Target, glyoxalase: MKKVGVVLSGCGVYDGAEIHEAVLTLLALDRAGAQAVCFAPDKPQLHVINHLSGDEMPERRNVLVESARLARGQVQPLAQADAAQLDALIVPGGFGAAKNLSNFAAAGAECQVDEDLARLTQQMHKANKPIGFMCIAPALLPKLLNRQVRLTIGNDPDLGEVIDAMGGEPVICPVDDIVVDIEHKVVTTPAYMLAQSIAEAAGGIDKLVSRVLDLTE

Starting minibinder, 67 residues: SEEAEKKRRNTRFLMKLLRIFMRDRVPPPADAGPAADPDNPANAGKLPREEVEPIIRRLAERIVAKQ

Folding the sequences together gives this model.
Amino acid sequence: MKKVGVVLSGCGVYDGAEIHEAVLTLLALDRAGAQAVCFAPDKPQLHVINHLSGDEMPERRNVLVESARLARGQVQPLAQADAAQLDALIVPGGFGAAKNLSNFAAAGAECQVDEDLARLTQQMHKANKPIGFMCIAPALLPKLLNRQVRLTIGNDPDLGEVIDAMGGEPVICPVDDIVVDIEHKVVTTPAYMLAQSIAEAAGGIDKLVSRVLDLTE
Amino acid sequence: SEEAEKKRRNTRFLMKLLRIFMRDRVPPPADAGPAADPDNPANAGKLPREEVEPIIRRLAERIVAKQ
């Protein structure tokens, strides 16, 4: 049974992990007979957003605690993640990737990434283990790996220029497809960067999960 | 200043990202036929576009201010 790390960044598209992407990832892993091992940073959430209004709420939340809502309580601190215990790594998107796993939302190309995510991602890559990122999360890969990696964030030319400036290689990709950098074993898909429904997002995410599992040894 | 230009550029880019993530909060354009009908259940709870843009700007400005 393959063990796949899933890094969650909170619970909700505007202030955490994109719930559809996280659930679709977990569903695809379960259907394939793989075991998802969920992780999240144990740190303050940058924002708490009312998903009905879009406005910030005067609450304080913790990224790990909110991620537990997606994982039904089965989530570990990201600092404790060990690549030796995992066969693959998948990171769903949502604004949590740009707010909690990095400061990409505020800093763009000059962003910094979460140290524990960088450590885990680099350990997986050094061990020649596949990694999958979706939605906005692929934008973090140039900083996480310090390498030019082929990746997609959909088809936005301005975001493509940001990826170029970060040292990545952006590739245009339709919503129902994936981009594979076979040398680095990196799989990416647009998900909600392009999807207009959960069913539409599921197509590319299913391909990403299947390809990530195929690249495991 | 360079810092001020960078923040302005980052704010504009962030607003684009927010529009992507919030695009399902507004109904389709009025000329999209039945999909734009306010009585269509798929549009229940959606906000007028003119109400969403100020939310996006406020949120973008707060993100930049917090770093």
């Amino acid at each position: 049974m393959k063990k796949v790390g899933v890094v969650l960044s909170g619970c909700g598209v505007y202030d955490g992990a994109e719930i559809h992407e996280a659930v679709l990832t977990l569903l695809a892993l379960d259907r394939a007979g793989a075991q998802a091992v969920c992780f999240a940073p144990d740190k303050p959430q940058l924002h708490v957003i009312n998903h009905l209004s879009g406005d910030e709420m005067p609450e304080r939340r913790n990224v790990l605690v909110e991620s537990a809502r997606l994982a039904r309580g089965q989530v570990q601190p990201l600092a404790q993640a060990d690549a030796a215990q995992l066969d693959a790594l998948i990171v769903p998107g949502g604004f949590g990737a740009a707010k909690n796993l990095s400061n990409f939302a505020a800093a763009g190309a000059e962003c910094q990434v979460d140290e524990d995510l960088a450590r885990l991602t680099q350990q997986m890559h050094k061990a020649n283990k596949p990694i999958g990122f979706m939605c906005i999360a692929p934008a973090l890969l140039p900083k996480l790996l310090n390498r030019q990696v082929r990746l997609t964030i959909g088809n936005d030319p301005d975001l493509g220029e940001v990826i170029d400036a970060m040292g990545g290689e952006p590739v245009i990709c339709p919503v129902d497809d994936i981009v594979v950098d076979i040398e680095h074993k990196v799989v990416t898909t647009p998900a909600y960067m392009l999807a207009q429904s959960i069913a539409e997002a599921a197509g590319g995410i299913d391909k990403l999960v299947s390809r990530v599992l195929d690249l495991t040894e | 200043s360079e810092e001020a230009e960078k923040k302005r550029r980052n704010t504009r880019f962030l607003m684009k990202l927010l529009r992507i993530f919030m695009r399902d909060r507004v109904p389709p354009p009025a000329d999209a036929g039945p999909a734009a009908d306010p009585d269509n259940p798929a549009n229940a709870g959606k906000l007028p576009r003119e109400e969403v843009e100020p939310i996006i700007r406020r949120l973008a400005e707060r993100i930049v201010a917090k770093q």

The binder's first helix lay across a hydrophobic patch formed by target Phe95, Phe104, Ile136, Leu159 and Met193, beside the acidic Asp156 and Asp158. Its second helix ran along the target loop from Leu46 to Glu56.

All structures and outcomes described here were computed, and none was measured. Each trial made one or two swaps in the best binder so far, called the reference.

## Trial 1: Arg62

Serine in place of Arg62 was predicted to bind more strongly than the starting design. On the second helix, a salt bridge to target Glu56 gave way to hydrogen bonds with His47 and Glu56, suggesting that a short polar side chain fitted this loop better. The swap was carried forward.

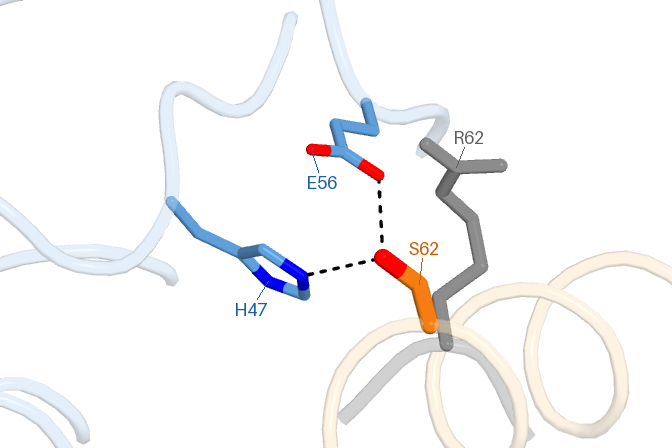
Serine (orange) in place of Arg62 (gray), with target His47 and Glu56 (blue). Throughout, dashed lines are the polar contacts of just the one model drawn; the text follows the consensus of the predictions, so the two can differ.

## Trial 2: Lys46

Arginine in place of Lys46 was binding-neutral in the prediction. Neither side chain at this binder loop position made steady contact with the target, and lysine stayed.

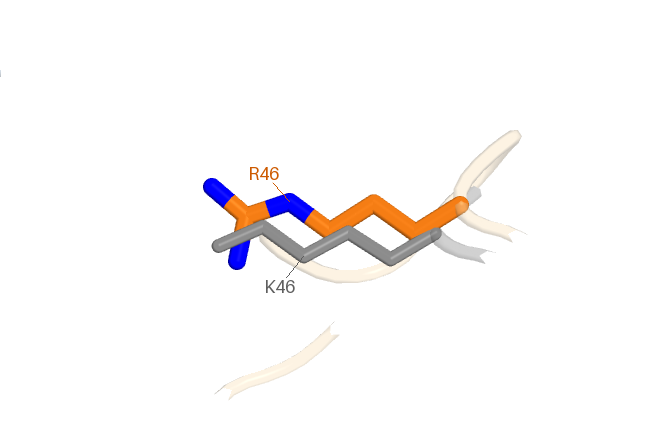
Arginine in place of Lys46, with no target residue close enough to draw.

## Trial 3: Lys6 and Leu14

Incorporating arginine in place of Lys6 and alanine in place of Leu14, both on the first helix, boosted predicted affinity. Lys6 had only grazed target Glu110 in the reference, and arginine found no lasting partner. Leu14 had rested against target Phe95 and Ala105, whereas alanine just reached Ala105.

Binder Phe13 and Leu17 now also met target Ala105, so the smaller residue may have let the helix settle differently. Neither swap was tested alone, and both entered the reference.

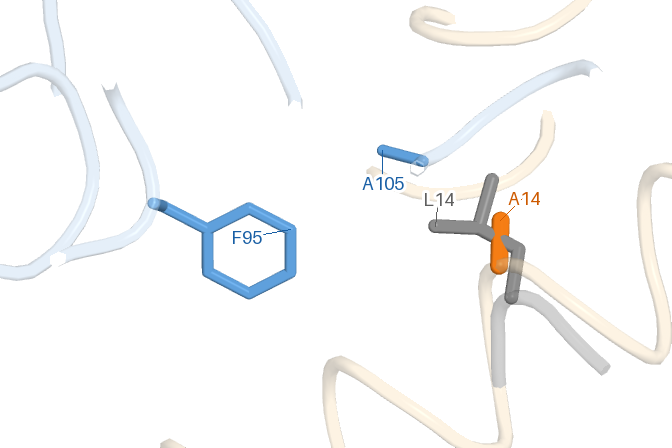
Alanine in place of Leu14, with target Phe95 and Ala105.

## Trial 4: Ile20 and Arg25

The binder bearing tryptophan in place of Ile20 and isoleucine in place of Arg25 was predicted to stick about as well as the reference. Tryptophan kept the first helix's contact with target Met193. Ile25 lost arginine's hydrogen bonds to the backbone of target His51 and Leu52 but leaned on Tyr14, perhaps compensating. Neither swap was kept.

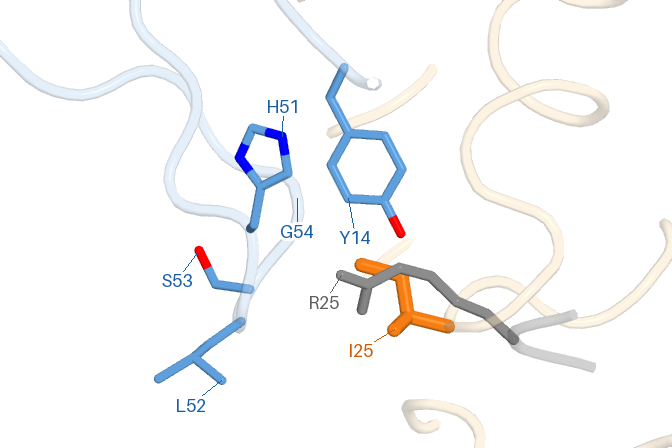
Isoleucine in place of Arg25, with target Tyr14, His51 and Leu52.

## Trial 5: Leu17

With lysine in place of Leu17, the modelled variant bound less strongly and was set aside. This first-helix leucine had nestled among target Phe95, Phe104, Ala105 and Leu159. Lysine retained only Phe95 and formed a salt bridge to target Asp156, which probably did not repay the cost of bringing a charge into a hydrophobic patch.

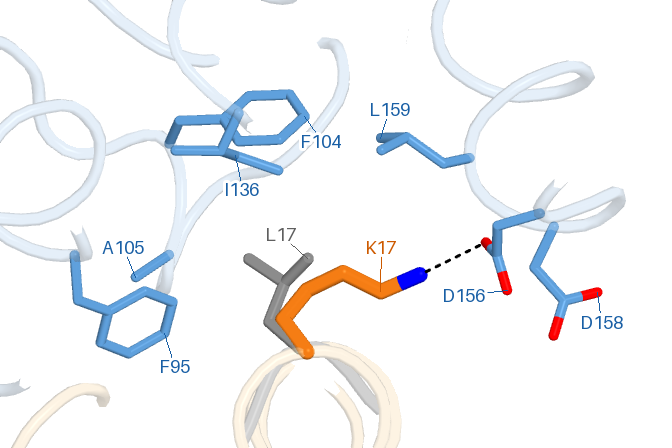
Lysine in place of Leu17, with target Phe95, Phe104, Asp156 and Leu159.

## Trial 6: Asp24

Glutamate in place of Asp24 neither helped nor hindered computed binding. Both acids, late in the first helix, merely brushed target Tyr14, and the reference was unchanged.

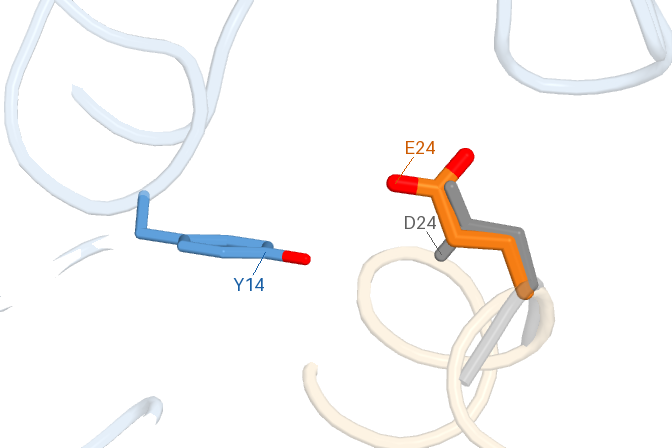
Glutamate in place of Asp24, with target Tyr14.

## Trial 7: Asp24

Incorporating arginine in place of Asp24 left predicted affinity about the same. Arginine reached target Gln196, but the tolerance of either charge suggested that this position contributed little. Aspartate stayed.

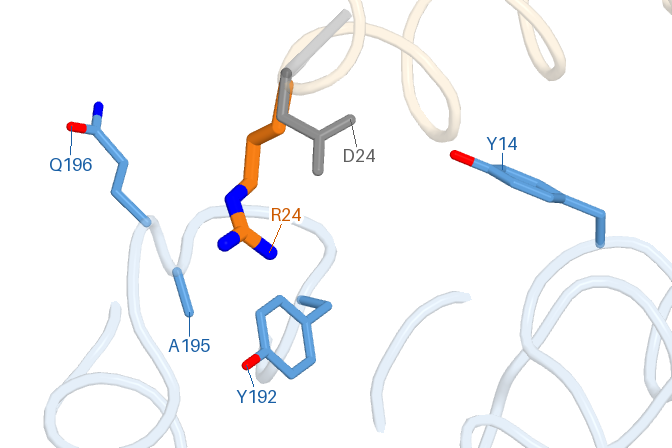
Arginine in place of Asp24, with target Tyr14 and Gln196.

## Trial 8: Lys16 and Leu59

The binder bearing arginine in place of Lys16 and histidine in place of Leu59 was expected to stick about as well as the reference. Arginine preserved the salt bridges to target Asp156 and Asp158. On the second helix, histidine exchanged contact with target Glu56 for contact with Ile49 and hydrogen bonds to Lys99 and the Gly54 backbone. These bonds may only have replaced ones to water, and neither swap was retained.

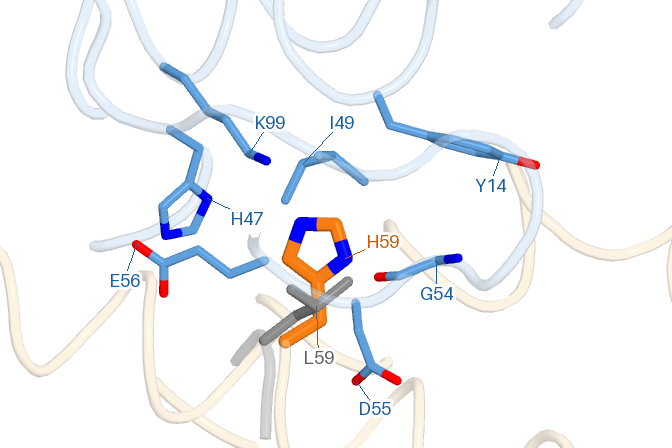
Histidine in place of Leu59, with target Ile49, Gly54, Glu56 and Lys99.

## Trial 9: Leu17 and Lys66

The variant with tryptophan in place of Leu17 and tyrosine in place of Lys66 was predicted to bind far less strongly. Tryptophan reached target Ile136 and Met193, while binder Phe13 and Phe21 lost target Leu159 and Met193, respectively, suggesting crowding. On the second helix, tyrosine gave up contact with target His47 and the salt bridge to Glu56. Either swap could have been responsible, and both were dropped.

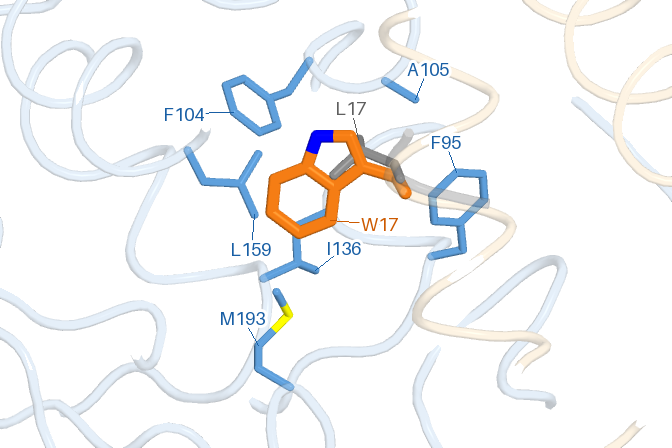
Tryptophan in place of Leu17, with target Phe95, Ile136, Leu159 and Met193.

## Trial 10: Leu17

Phenylalanine in place of Leu17 hindered predicted binding. The ring gained target Ala98 and Ile136 but lost Leu159, and binder Asn10 lost its hydrogen bond to the target Ala106 backbone. Shape apparently mattered here as well as hydrophobicity, and leucine stayed.

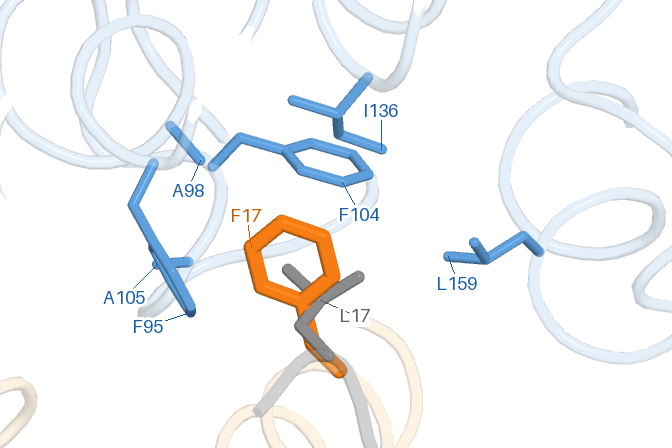
Phenylalanine in place of Leu17, with target Phe95, Ala98, Ile136 and Leu159.

## Trial 11: Leu17 and Leu18

Incorporating tyrosine in place of Leu17 and methionine in place of Leu18 sharply reduced computed affinity. Tyrosine lost target Phe104 and Ala105 while gaining Ile136, and methionine preserved its predecessor's contact with target Phe95. A poorly fitting ring would agree with the earlier trials, although tyrosine was not tested alone. The pair was discarded.

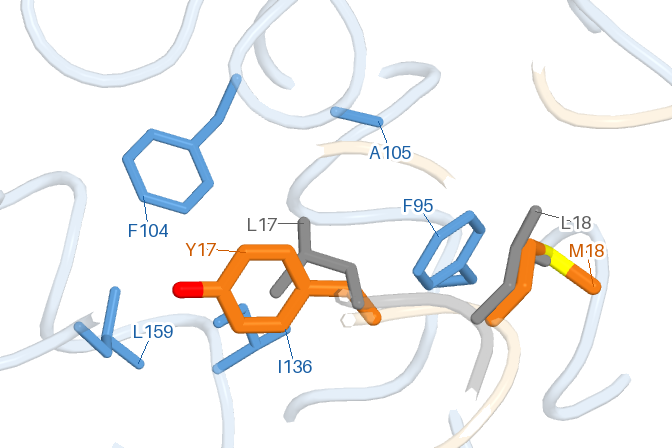
Tyrosine in place of Leu17 and methionine in place of Leu18, with target Phe95, Phe104 and Ile136.

## Trial 12: Ile20 and Arg25

The binder bearing lysine in place of Ile20 and proline in place of Arg25 was predicted to stick far worse than the reference. Lys20 still met target Met193 and took over binder Lys16's salt bridge to target Asp156. Proline traded hydrogen bonds to the target backbone for contact with Tyr14, as isoleucine had done without a net penalty. Helix distortion by proline, or lysine's charge beside the hydrophobic patch, therefore seemed a likelier cause. Neither swap was kept.

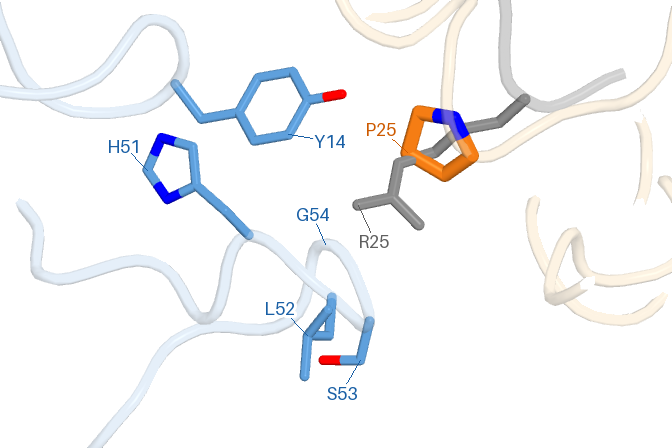
Proline in place of Arg25, with target Tyr14, His51 and Leu52.

## Trial 13: Lys16

With leucine in place of Lys16, the modelled variant bound about as strongly as the reference. Leucine still lay against target Asp158 but lost the salt bridges to it and Asp156, implying that they added little net strength. Lysine stayed.

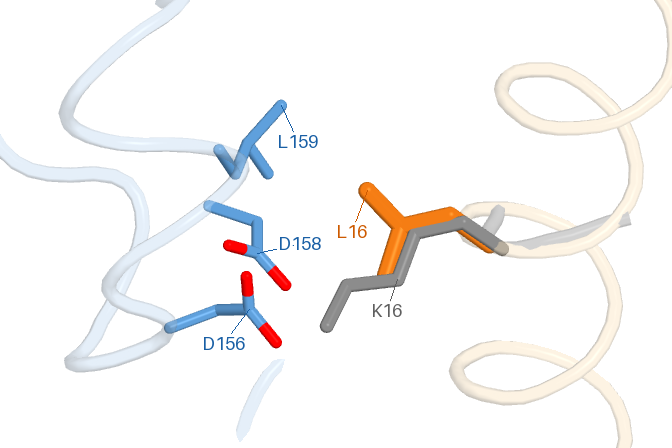
Leucine in place of Lys16, with target Asp156, Asp158 and Leu159.

## Trial 14: Leu17 and Ile55

Together, isoleucine in place of Leu17 and tyrosine in place of Ile55 were predicted to be binding-neutral. Ile17 held target Phe95 and Leu159 but lost Phe104 and Ala105. On the second helix, tyrosine stayed against target Gly54 and added a hydrogen bond to its backbone. Isoleucine may have been an adequate substitute, or tyrosine may have offset a loss. The reference stood.

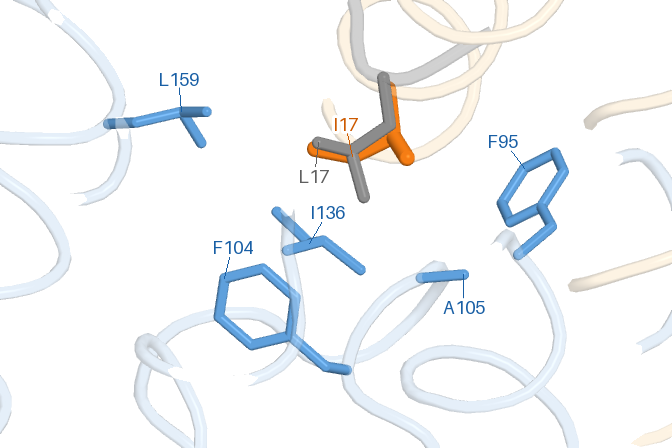
Isoleucine in place of Leu17, with target Phe95, Phe104, Ala105 and Leu159.

## Trial 15: Leu17 and Phe21

Incorporating valine in place of Leu17 and tyrosine in place of Phe21 reduced expected affinity. The shorter valine reached only target Phe95. One helical turn along, tyrosine kept most of phenylalanine's contacts and hydrogen-bonded to the target Gly94 backbone, but lost Met193. An underfilled patch or the cost of burying a hydroxyl could explain the decline, and both swaps were dropped.

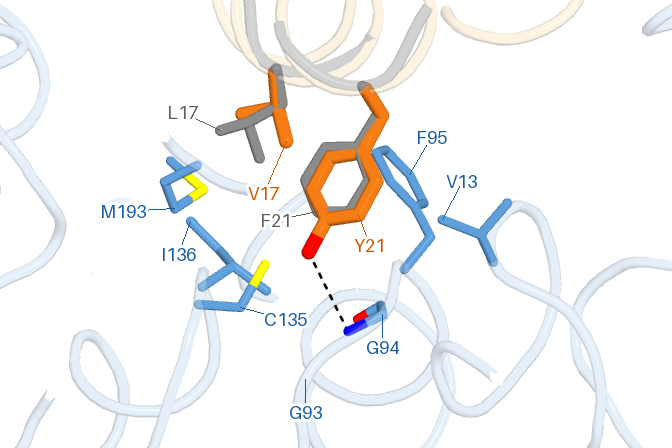
Valine in place of Leu17 and tyrosine in place of Phe21, with target Gly94, Phe95 and Met193.

## Trial 16: Pro27 and Pro54

The binder bearing leucine in place of Pro27 and alanine in place of Pro54 was predicted to stick better than the reference. Neither position, in a loop and the second helix respectively, steadily touched the target before or after, so contacts did not explain the gain. Both swaps were kept.

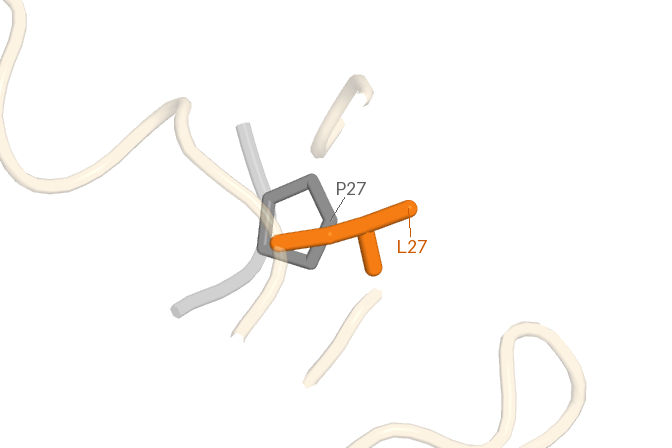
Leucine in place of Pro27, with the old binder laid onto the new pose and no target residue near enough to draw.

## What the predictions favored

The best design came from trial 16 and carried Arg6, Ala14, Leu27, Ala54 and Ser62. It was predicted to bind far better than the start, with a confidently modelled interface.

Final sequence: SEEAERKRRNTRFAMKLLRIFMRDRVLPPADAGPAADPDNPANAGKLPREEVEAIIRRLAESIVAKQ

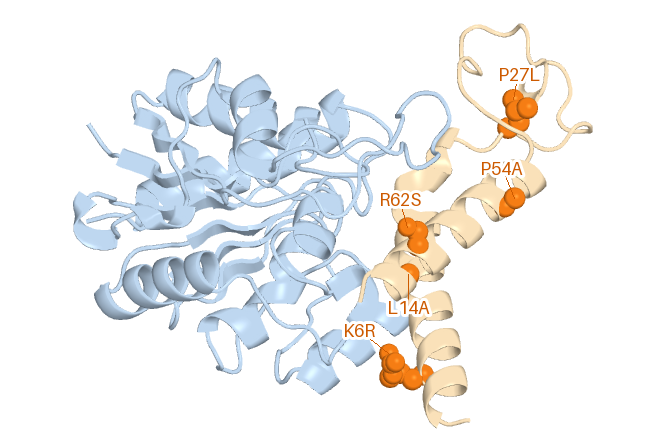
The final complex, with the target pale blue, the binder pale orange and side chains differing from the start as orange spheres.

The predictions favored a hydrophobic first-helix face, with binder Phe13, Leu17, Leu18, Ile20 and Phe21 covering the patch around target Phe95. Position 17 appeared to need a medium-sized aliphatic side chain, leucine or possibly isoleucine. On the second helix, small, polar Ser62 was preferred beside target His47 and Glu56. Binder Ile63 supplied further packing and Arg58 and Lys66 formed salt bridges, though none of these was varied alone.

Binder positions 16, 24 and 46 tolerated the swaps tried. The predictions argued against lysine or aromatic rings at position 17. From paired swaps only, they also disfavored Val17 with Tyr21 and Lys20 with Pro25, while favoring Arg6 with Ala14 and Leu27 with Ala54.